Interviewer: The target is the transcriptional coactivator p15 (PC4) C-terminal domain-containing protein from Tissierellia bacterium.

Target sequence: MSLHYEIIKKYGVMSVSDSGWTKELNLVSFNHLEPKYDLREWSPDKTKMSKGIRLSKEELEKLKLFVEAIE

Starting antibody Fv, numbered sequentially along each chain: VH: EVQLLESGGGLVQPGGSLRLSCAASGFDIDDYAMSWVRQAPGKGLEWVSTIIDLVDETYDAESVKGRFTISRDNSKNTLYLQMNSLRAEDTAVYYCAKGQDVTTPGKTTNAFDPWGQGTLVTVSS VL: QSALTQPRSVSGSPGQSVTISCTGTRSDVRDWDYVSWYQQHPGKAPKVIIYDVSKRPSGVPDRFSGSKSGNTASLTISGLQAEDEADYYCSADGPGQLLFGGGTKVTVL

Predicted complex (target, then binder):
């Protein structure tokens, strides 16, 4: 089974490593399925990705509240 | 050495259930598309199910959808196939197969290497 | 069944070439750039011999070659040897599924 992806919307880059990998939040569809909010690292040329965390809209809204509570 | 070892096959009545296991060694199943492929006696290869853990997706053949569930246990590096509501036409040798590294999206292929030895499931009354 | 279509059997004498076709429809196959071919000897698990249309894994002889044109992929075995007698399956991606051809028995005369 081939893995195809489409970045529906880019939200931003959180950090860039010394090797040039970017940690990003995007809205991503895999294999033409429903898009989810996707937190993962991408290689400098965007040809590779790390394992990441995929969030529903409800989960992202809760994460927003939790992050705002951190000092 | 990369190895796949299937187990859990056997004789079961129609309507029964079995769980197949595939113990993987020499690689982390989390990084690869992992599949079950079956072969009925004297017949060709038929894809059954695939899991791509990197993106939390599973894909099932129409003939098994709703009856079979592919899953994995990270702590045991083991792939599973839960087979419910078994039918005579499910009689086959079931192979576990390692797909390609899925950390490189858009270049993943359906090349299976290696395959396990297979485990026989016989559904007969 | 919307499986990939292969000839049931092909045969050749030692040293000759045989070609196995694998034909689908445009709606059945998502991307013909990712066709693979498997060899299966009796009682054994399948073994990949061609991937990505035309690439050979390490250890597969160069007498095995693959190509594609339109909705057809082809496997060619040149310099046919007795050990090439086996069943051969093509595989490709469909929409939300993986496809196998029905298989081709190669007989070495």

Designer: The structures are modeled, so every effect on binding is a prediction, not a measurement.

Interviewer: What does VH Tyr59→Trp do in CDR-H2?

Designer: The predicted effect is neutral. The model cannot place the antibody reliably with either ring, so the starting design remains the incumbent.

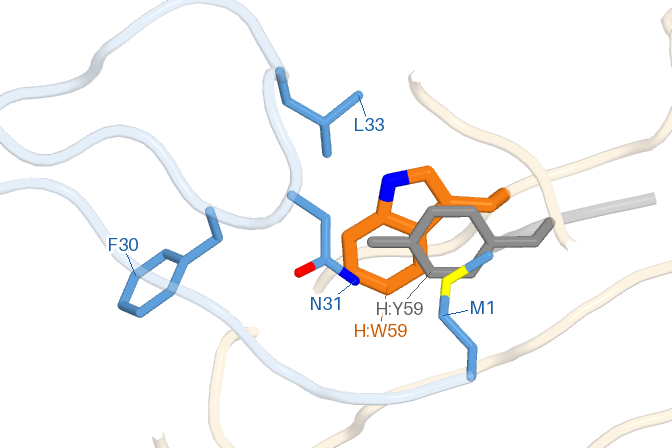
VH Tyr59→Trp with target Met1, Phe30, Asn31 and Leu33, colored like all close-ups: old side chain gray, new one orange, target blue. Only one of the repeated predictions is pictured each time, with dashes for its possible hydrogen bonds; the text follows the consensus of the predictions, so the two can differ.

Interviewer: And VH Asn110→Thr, in CDR-H3?

Designer: It is computed to be neutral and is not kept. Exchanging these small polar side chains leaves the binding geometry unsettled.

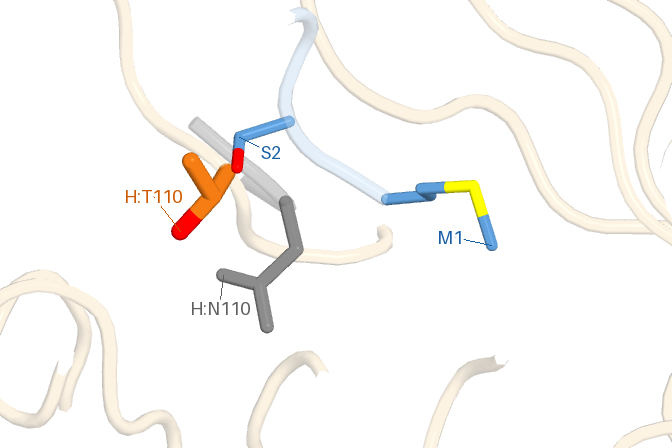
VH Asn110→Thr with target Met1 and Ser2.

Interviewer: How about VL Gln97→Tyr, in CDR-L3?

Designer: The design is about as likely to bind, by the model. Tyrosine grazes target Met1, where glutamine has no dependable placement, but the incumbent stays.

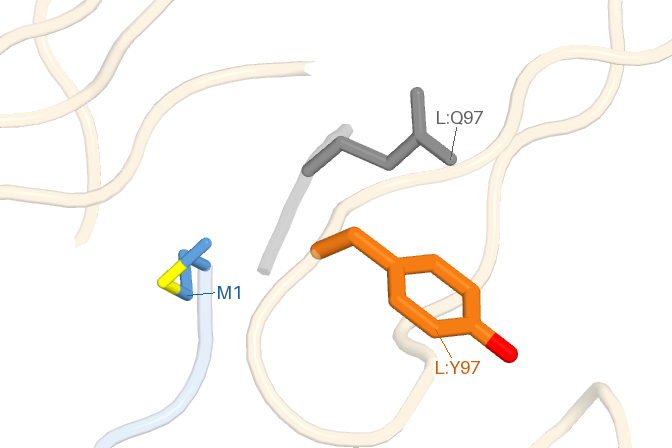
VL Gln97→Tyr with target Met1.

Interviewer: What about VL Asp93→Leu + VL Leu98→Gly, in the same loop?

Designer: The pair is computed to be unfavorable and is dropped. It removes a charge and a hydrophobic side chain, but neither design docks convincingly, so contacts cannot explain the decline.

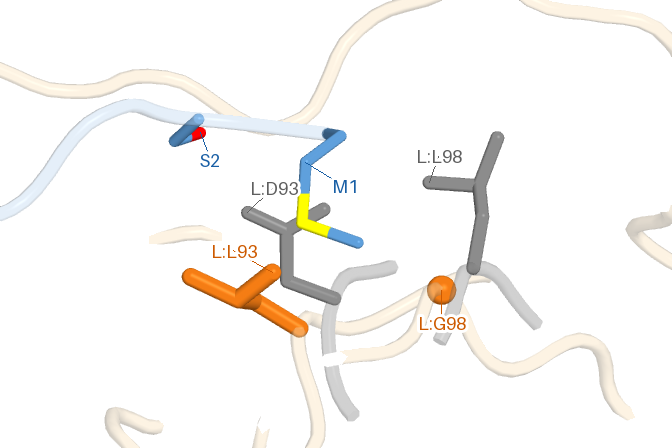
VL Asp93→Leu + VL Leu98→Gly with target Met1 and Ser2.

Interviewer: Does VH Thr104→Asn, in CDR-H3, change anything?

Designer: Its predicted effect is negligible. The complex is poorly defined with either hydroxyl or amide, and threonine stays.

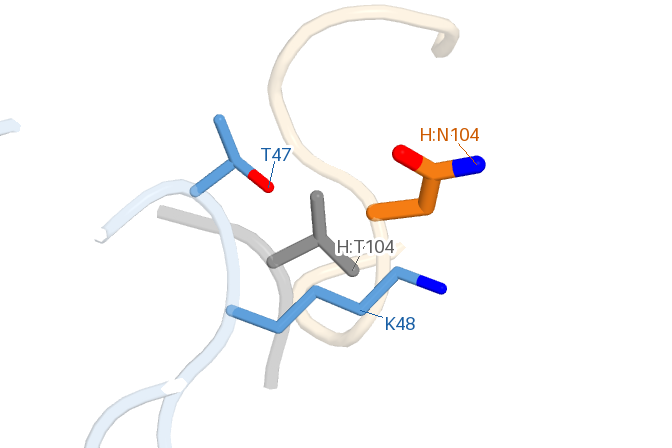
VH Thr104→Asn with target Thr47 and Lys48.

Interviewer: How does VH Thr109→Val + VL Tyr34→Leu fare?

Designer: It is computed to be neutral and is set aside. Both CDR-H3 and CDR-L1 lose a hydroxyl, and no reliable interface emerges.

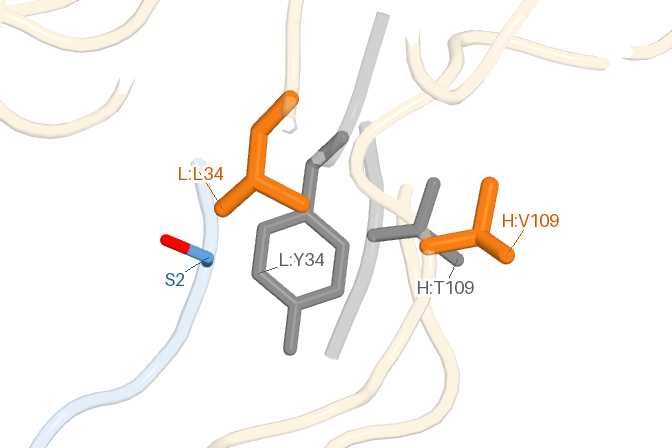
VH Thr109→Val + VL Tyr34→Leu with target Ser2.

Interviewer: And VH Pro105→Leu?

Designer: Binding is no more or less likely, by the model. Removing proline could loosen CDR-H3, but the docking remains uncertain and the incumbent stands.

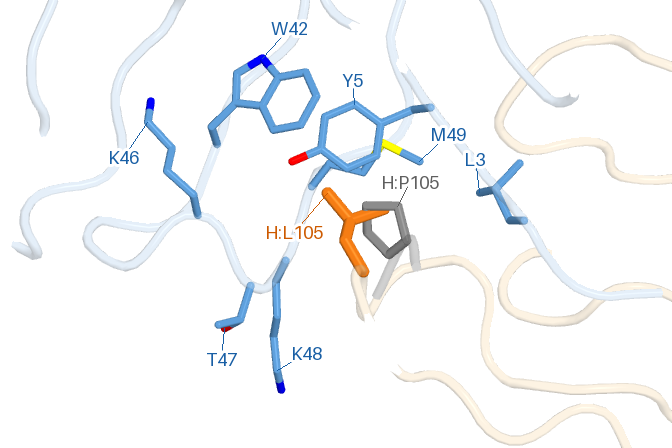
VH Pro105→Leu with target Leu3, Tyr5, Trp42 and Lys46 through Met49.

Interviewer: What of VH Leu54→Asn, in CDR-H2?

Designer: The predicted effect is neutral, so leucine stays. Without a settled complex, this says little about whether the site prefers a polar or hydrophobic group.

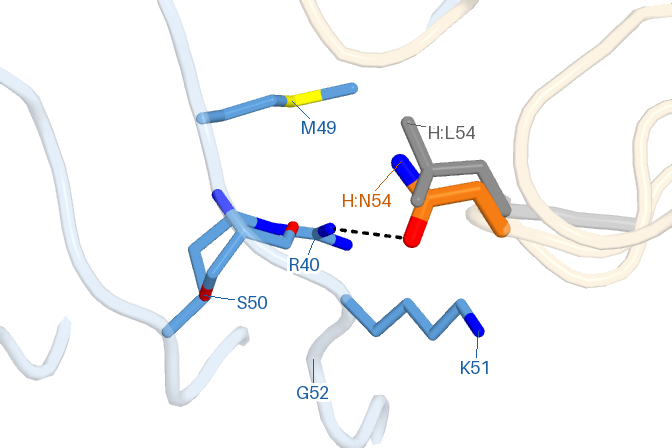
VH Leu54→Asn with target Arg40 and Met49 through Gly52.

Interviewer: What comes of VH Val55→Ile + VL Arg30→Ala?

Designer: The pair is computed to be favorable and gives a new incumbent. An interface now takes shape: VH Ile55 in CDR-H2 rests against target Leu3 and Phe30, and VL Ala30 in CDR-L1 meets target His32. Isoleucine's extra carbon may fill that hydrophobic patch, while alanine may fit beside the histidine more easily than a long, positive arginine. This step cannot separate their contributions.

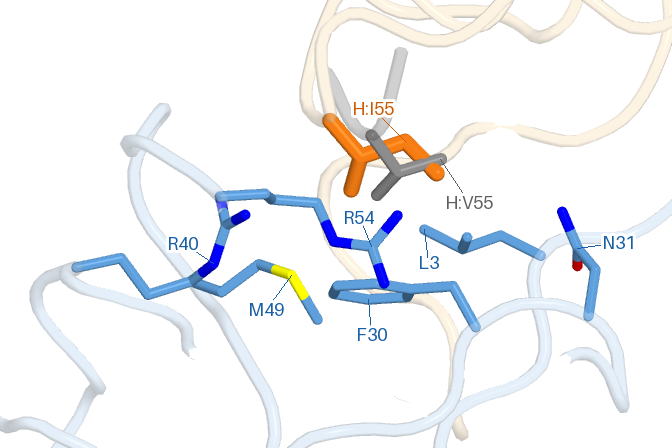
VH Val55→Ile with target Leu3, Phe30, Asn31, Arg40, Met49 and Arg54.

Interviewer: What does VH Thr104→Asn do in this background?

Designer: The predicted effect is positive, and it is kept. Threonine lies against target Lys48, whereas asparagine only brushes it. VH Pro105 leaves target Leu3, VH Lys107 leaves target Thr47, and VL Asp93 trades its hydrogen bond to target Ser2 for contact with Met1. These shifts do not readily explain the gain, but the step shows that a mutation neutral in one background can matter in another.

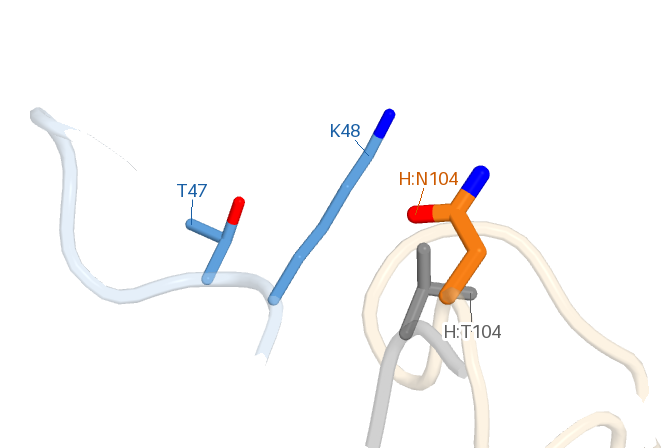
VH Thr104→Asn with target Thr47 and Lys48.

Interviewer: What about VH Ala33→Ile, in CDR-H1?

Designer: The design is much more likely to bind, by the model, and becomes the incumbent. Alanine only skims target Met1, while isoleucine sits against Ser2 and Leu3, although VH Gln100 gives up its packing with Leu3. The larger, branched side chain probably fills space beside the target's N-terminus that a methyl group leaves open.

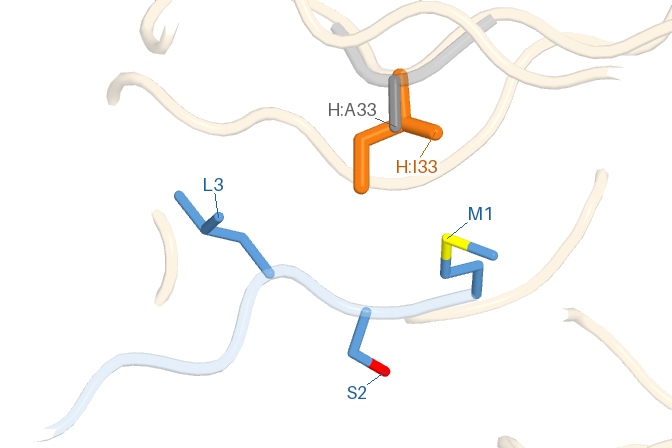
VH Ala33→Ile with target Met1, Ser2 and Leu3.

Interviewer: And VH Asp53→Glu + VH Gly106→Ala?

Designer: Together they are computed to be neutral and are not adopted. Either acid in CDR-H2 forms a salt bridge with target Lys51, suggesting that the flexible lysine tolerates both lengths. Neither residue at VH 106, in CDR-H3, holds a lasting target contact.

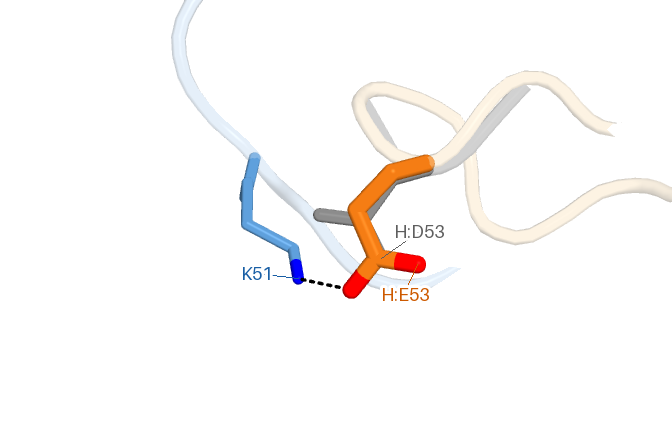
VH Asp53→Glu with target Lys51.

Interviewer: How does VH Leu54→Phe turn out?

Designer: The predicted effect is strongly negative, so leucine stays. Both side chains lie along the target's Met49, Ser50 and Lys51 loop, but with phenylalanine the main-chain hydrogen bond to target Arg40 disappears. Framework residue VH Trp47 also loses target Met1. The bulky ring may push CDR-H2 out of position.

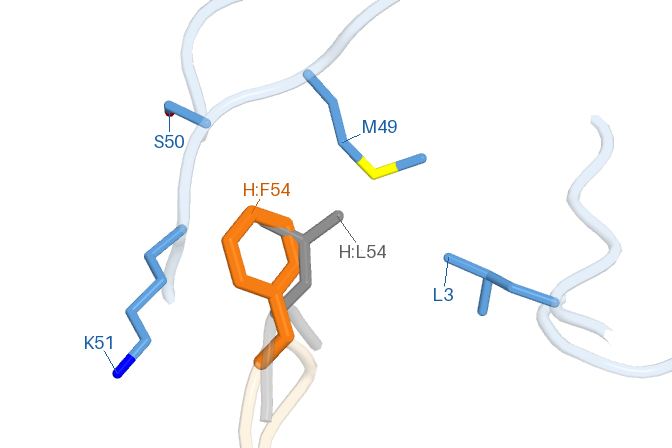
VH Leu54→Phe with target Leu3, Met49, Ser50 and Lys51.

Interviewer: What does VH Gly106→Ala do alone?

Designer: It is computed to be neutral, and glycine stays. Neither residue engages the target consistently, so the added methyl apparently has nothing to contribute.

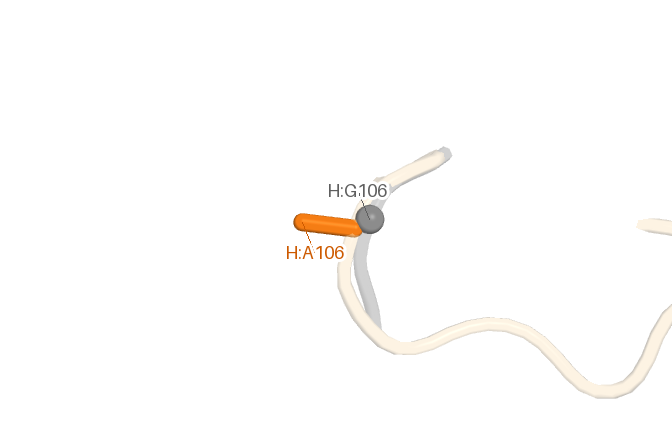
VH Gly106→Ala, with no target residue near enough to draw.

Interviewer: And VL Asp31→Asn, in CDR-L1?

Designer: That makes binding less likely, by the model, and is rejected. Aspartate lightly touches target His4 and His32, while asparagine keeps no regular contact. VH Ile52 gains packing with target Leu3, without making up the difference. Since the acid and amide are similar in size, the negative charge may be what suits the histidines, especially if they are partly protonated.

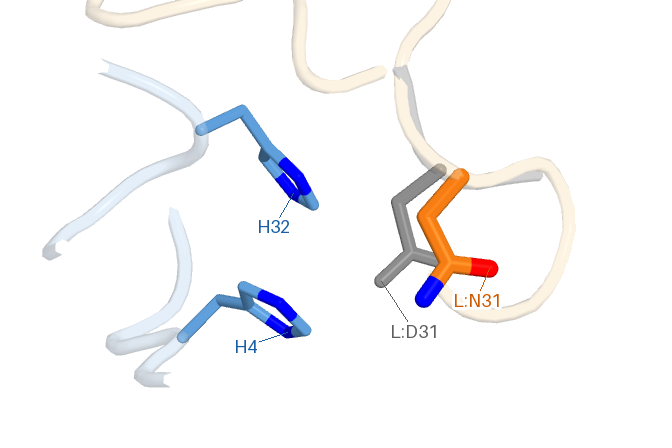
VL Asp31→Asn with target His4 and His32.

Interviewer: What happens with VH Gly99→Leu, at the base of CDR-H3?

Designer: It is computed to be strongly unfavorable, and the incumbent holds. Glycine makes no sustained contact, whereas leucine reaches target Met1, and VH Ile52 closes on target Leu3. However, VH Trp47 loses Met1 and VH Gln100 loses target Ser2. Leucine probably intrudes on space the target's N-terminus needs, so its new contact displaces existing ones.

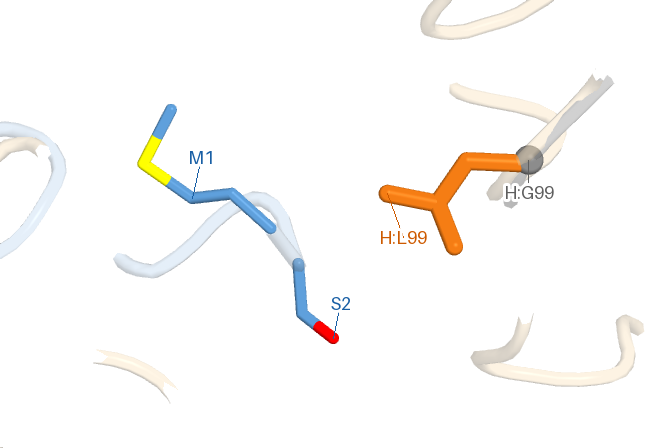
VH Gly99→Leu with target Met1 and Ser2.

Interviewer: How about VH Ile52→Val + VL Ala30→Thr?

Designer: The design is far less likely to bind, by the model, and both are discarded. In CDR-H2, isoleucine grazes target Leu3 and Asn31, while valine reaches only Leu3, and nearby VH Ile55 loses its hold on Leu3. VL Thr30 meets target His32 just as alanine does. The shorter valine may undermine the hydrophobic cluster, but neither mutation is tested alone.

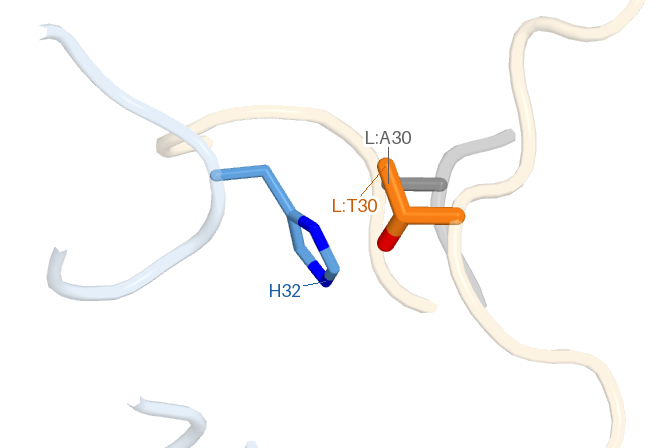
VL Ala30→Thr with target His32.

Interviewer: And VH Gly99→Leu + VH Gly106→Ala?

Designer: The predicted effect is negative, so both glycines stay. Leucine again reaches target Met1 and VH Ile52 gains target Leu3, while VH Trp47 loses Met1 and VH Gln100 loses target Ser2. VH Val102 also comes off Leu3, and VH 106 remains unengaged. Crowding again seems likely, though the contacts do not explain why the penalty is milder than with leucine alone.

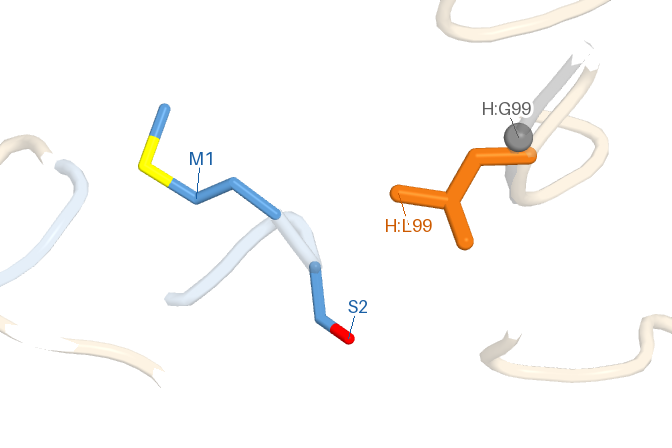
VH Gly99→Leu with target Met1 and Ser2.

Interviewer: Which design is best overall?

Designer: The one carrying VH Ala33→Ile + VH Val55→Ile + VH Thr104→Asn + VL Arg30→Ala. It is much more likely to bind than the start, by the model, though confidence in its interface is only moderate.

Its sequence is: VH: EVQLLESGGGLVQPGGSLRLSCAASGFDIDDYIMSWVRQAPGKGLEWVSTIIDLIDETYDAESVKGRFTISRDNSKNTLYLQMNSLRAEDTAVYYCAKGQDVTNPGKTTNAFDPWGQGTLVTVSS VL: QSALTQPRSVSGSPGQSVTISCTGTRSDVADWDYVSWYQQHPGKAPKVIIYDVSKRPSGVPDRFSGSKSGNTASLTISGLQAEDEADYYCSADGPGQLLFGGGTKVTVL

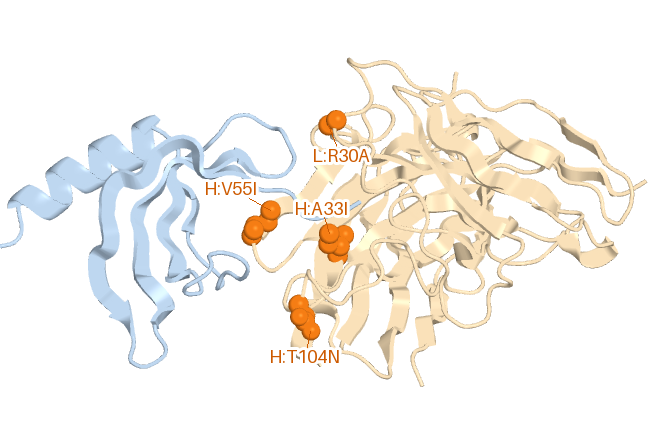
The whole final complex, with the target pale blue, the binder pale orange and side chains that differ from the start as orange spheres.

Interviewer: What does this target want from a binder?

Designer: The predictions favor a close, largely hydrophobic fit around its N-terminus. Target Met1 is surrounded by VH Trp47, Thr50 and Tyr59 and VL Asp93 and Leu98. Target Ser2 meets VH Ile33, VH Gln100 and VL Tyr34, while target Leu3 lies against VH Ile33, Ile55 and Val102. Branched aliphatic side chains suit VH 33 and apparently VH 55, which also covers target Phe30.

Polar groups complete the modeled interface. VL Asp93 and VH Gln100 hydrogen-bond to the backbone of target Ser2 and Leu3, respectively, and VH Tyr59 and the VL Gly96 backbone bond to target Asn31. Acids at VH 53 and 57 pair with target Lys51 and Arg54, although framework VH Arg72 puts a like charge near Lys51.

The predictions also favor leucine at VH 54, preserving the bond to target Arg40, asparagine at VH 104, and aspartate at VL 31 near the target's histidines, probably with a small residue at VL 30. They argue against bulk at VH 99, phenylalanine at VH 54, and combining valine at VH 52 with threonine at VL 30.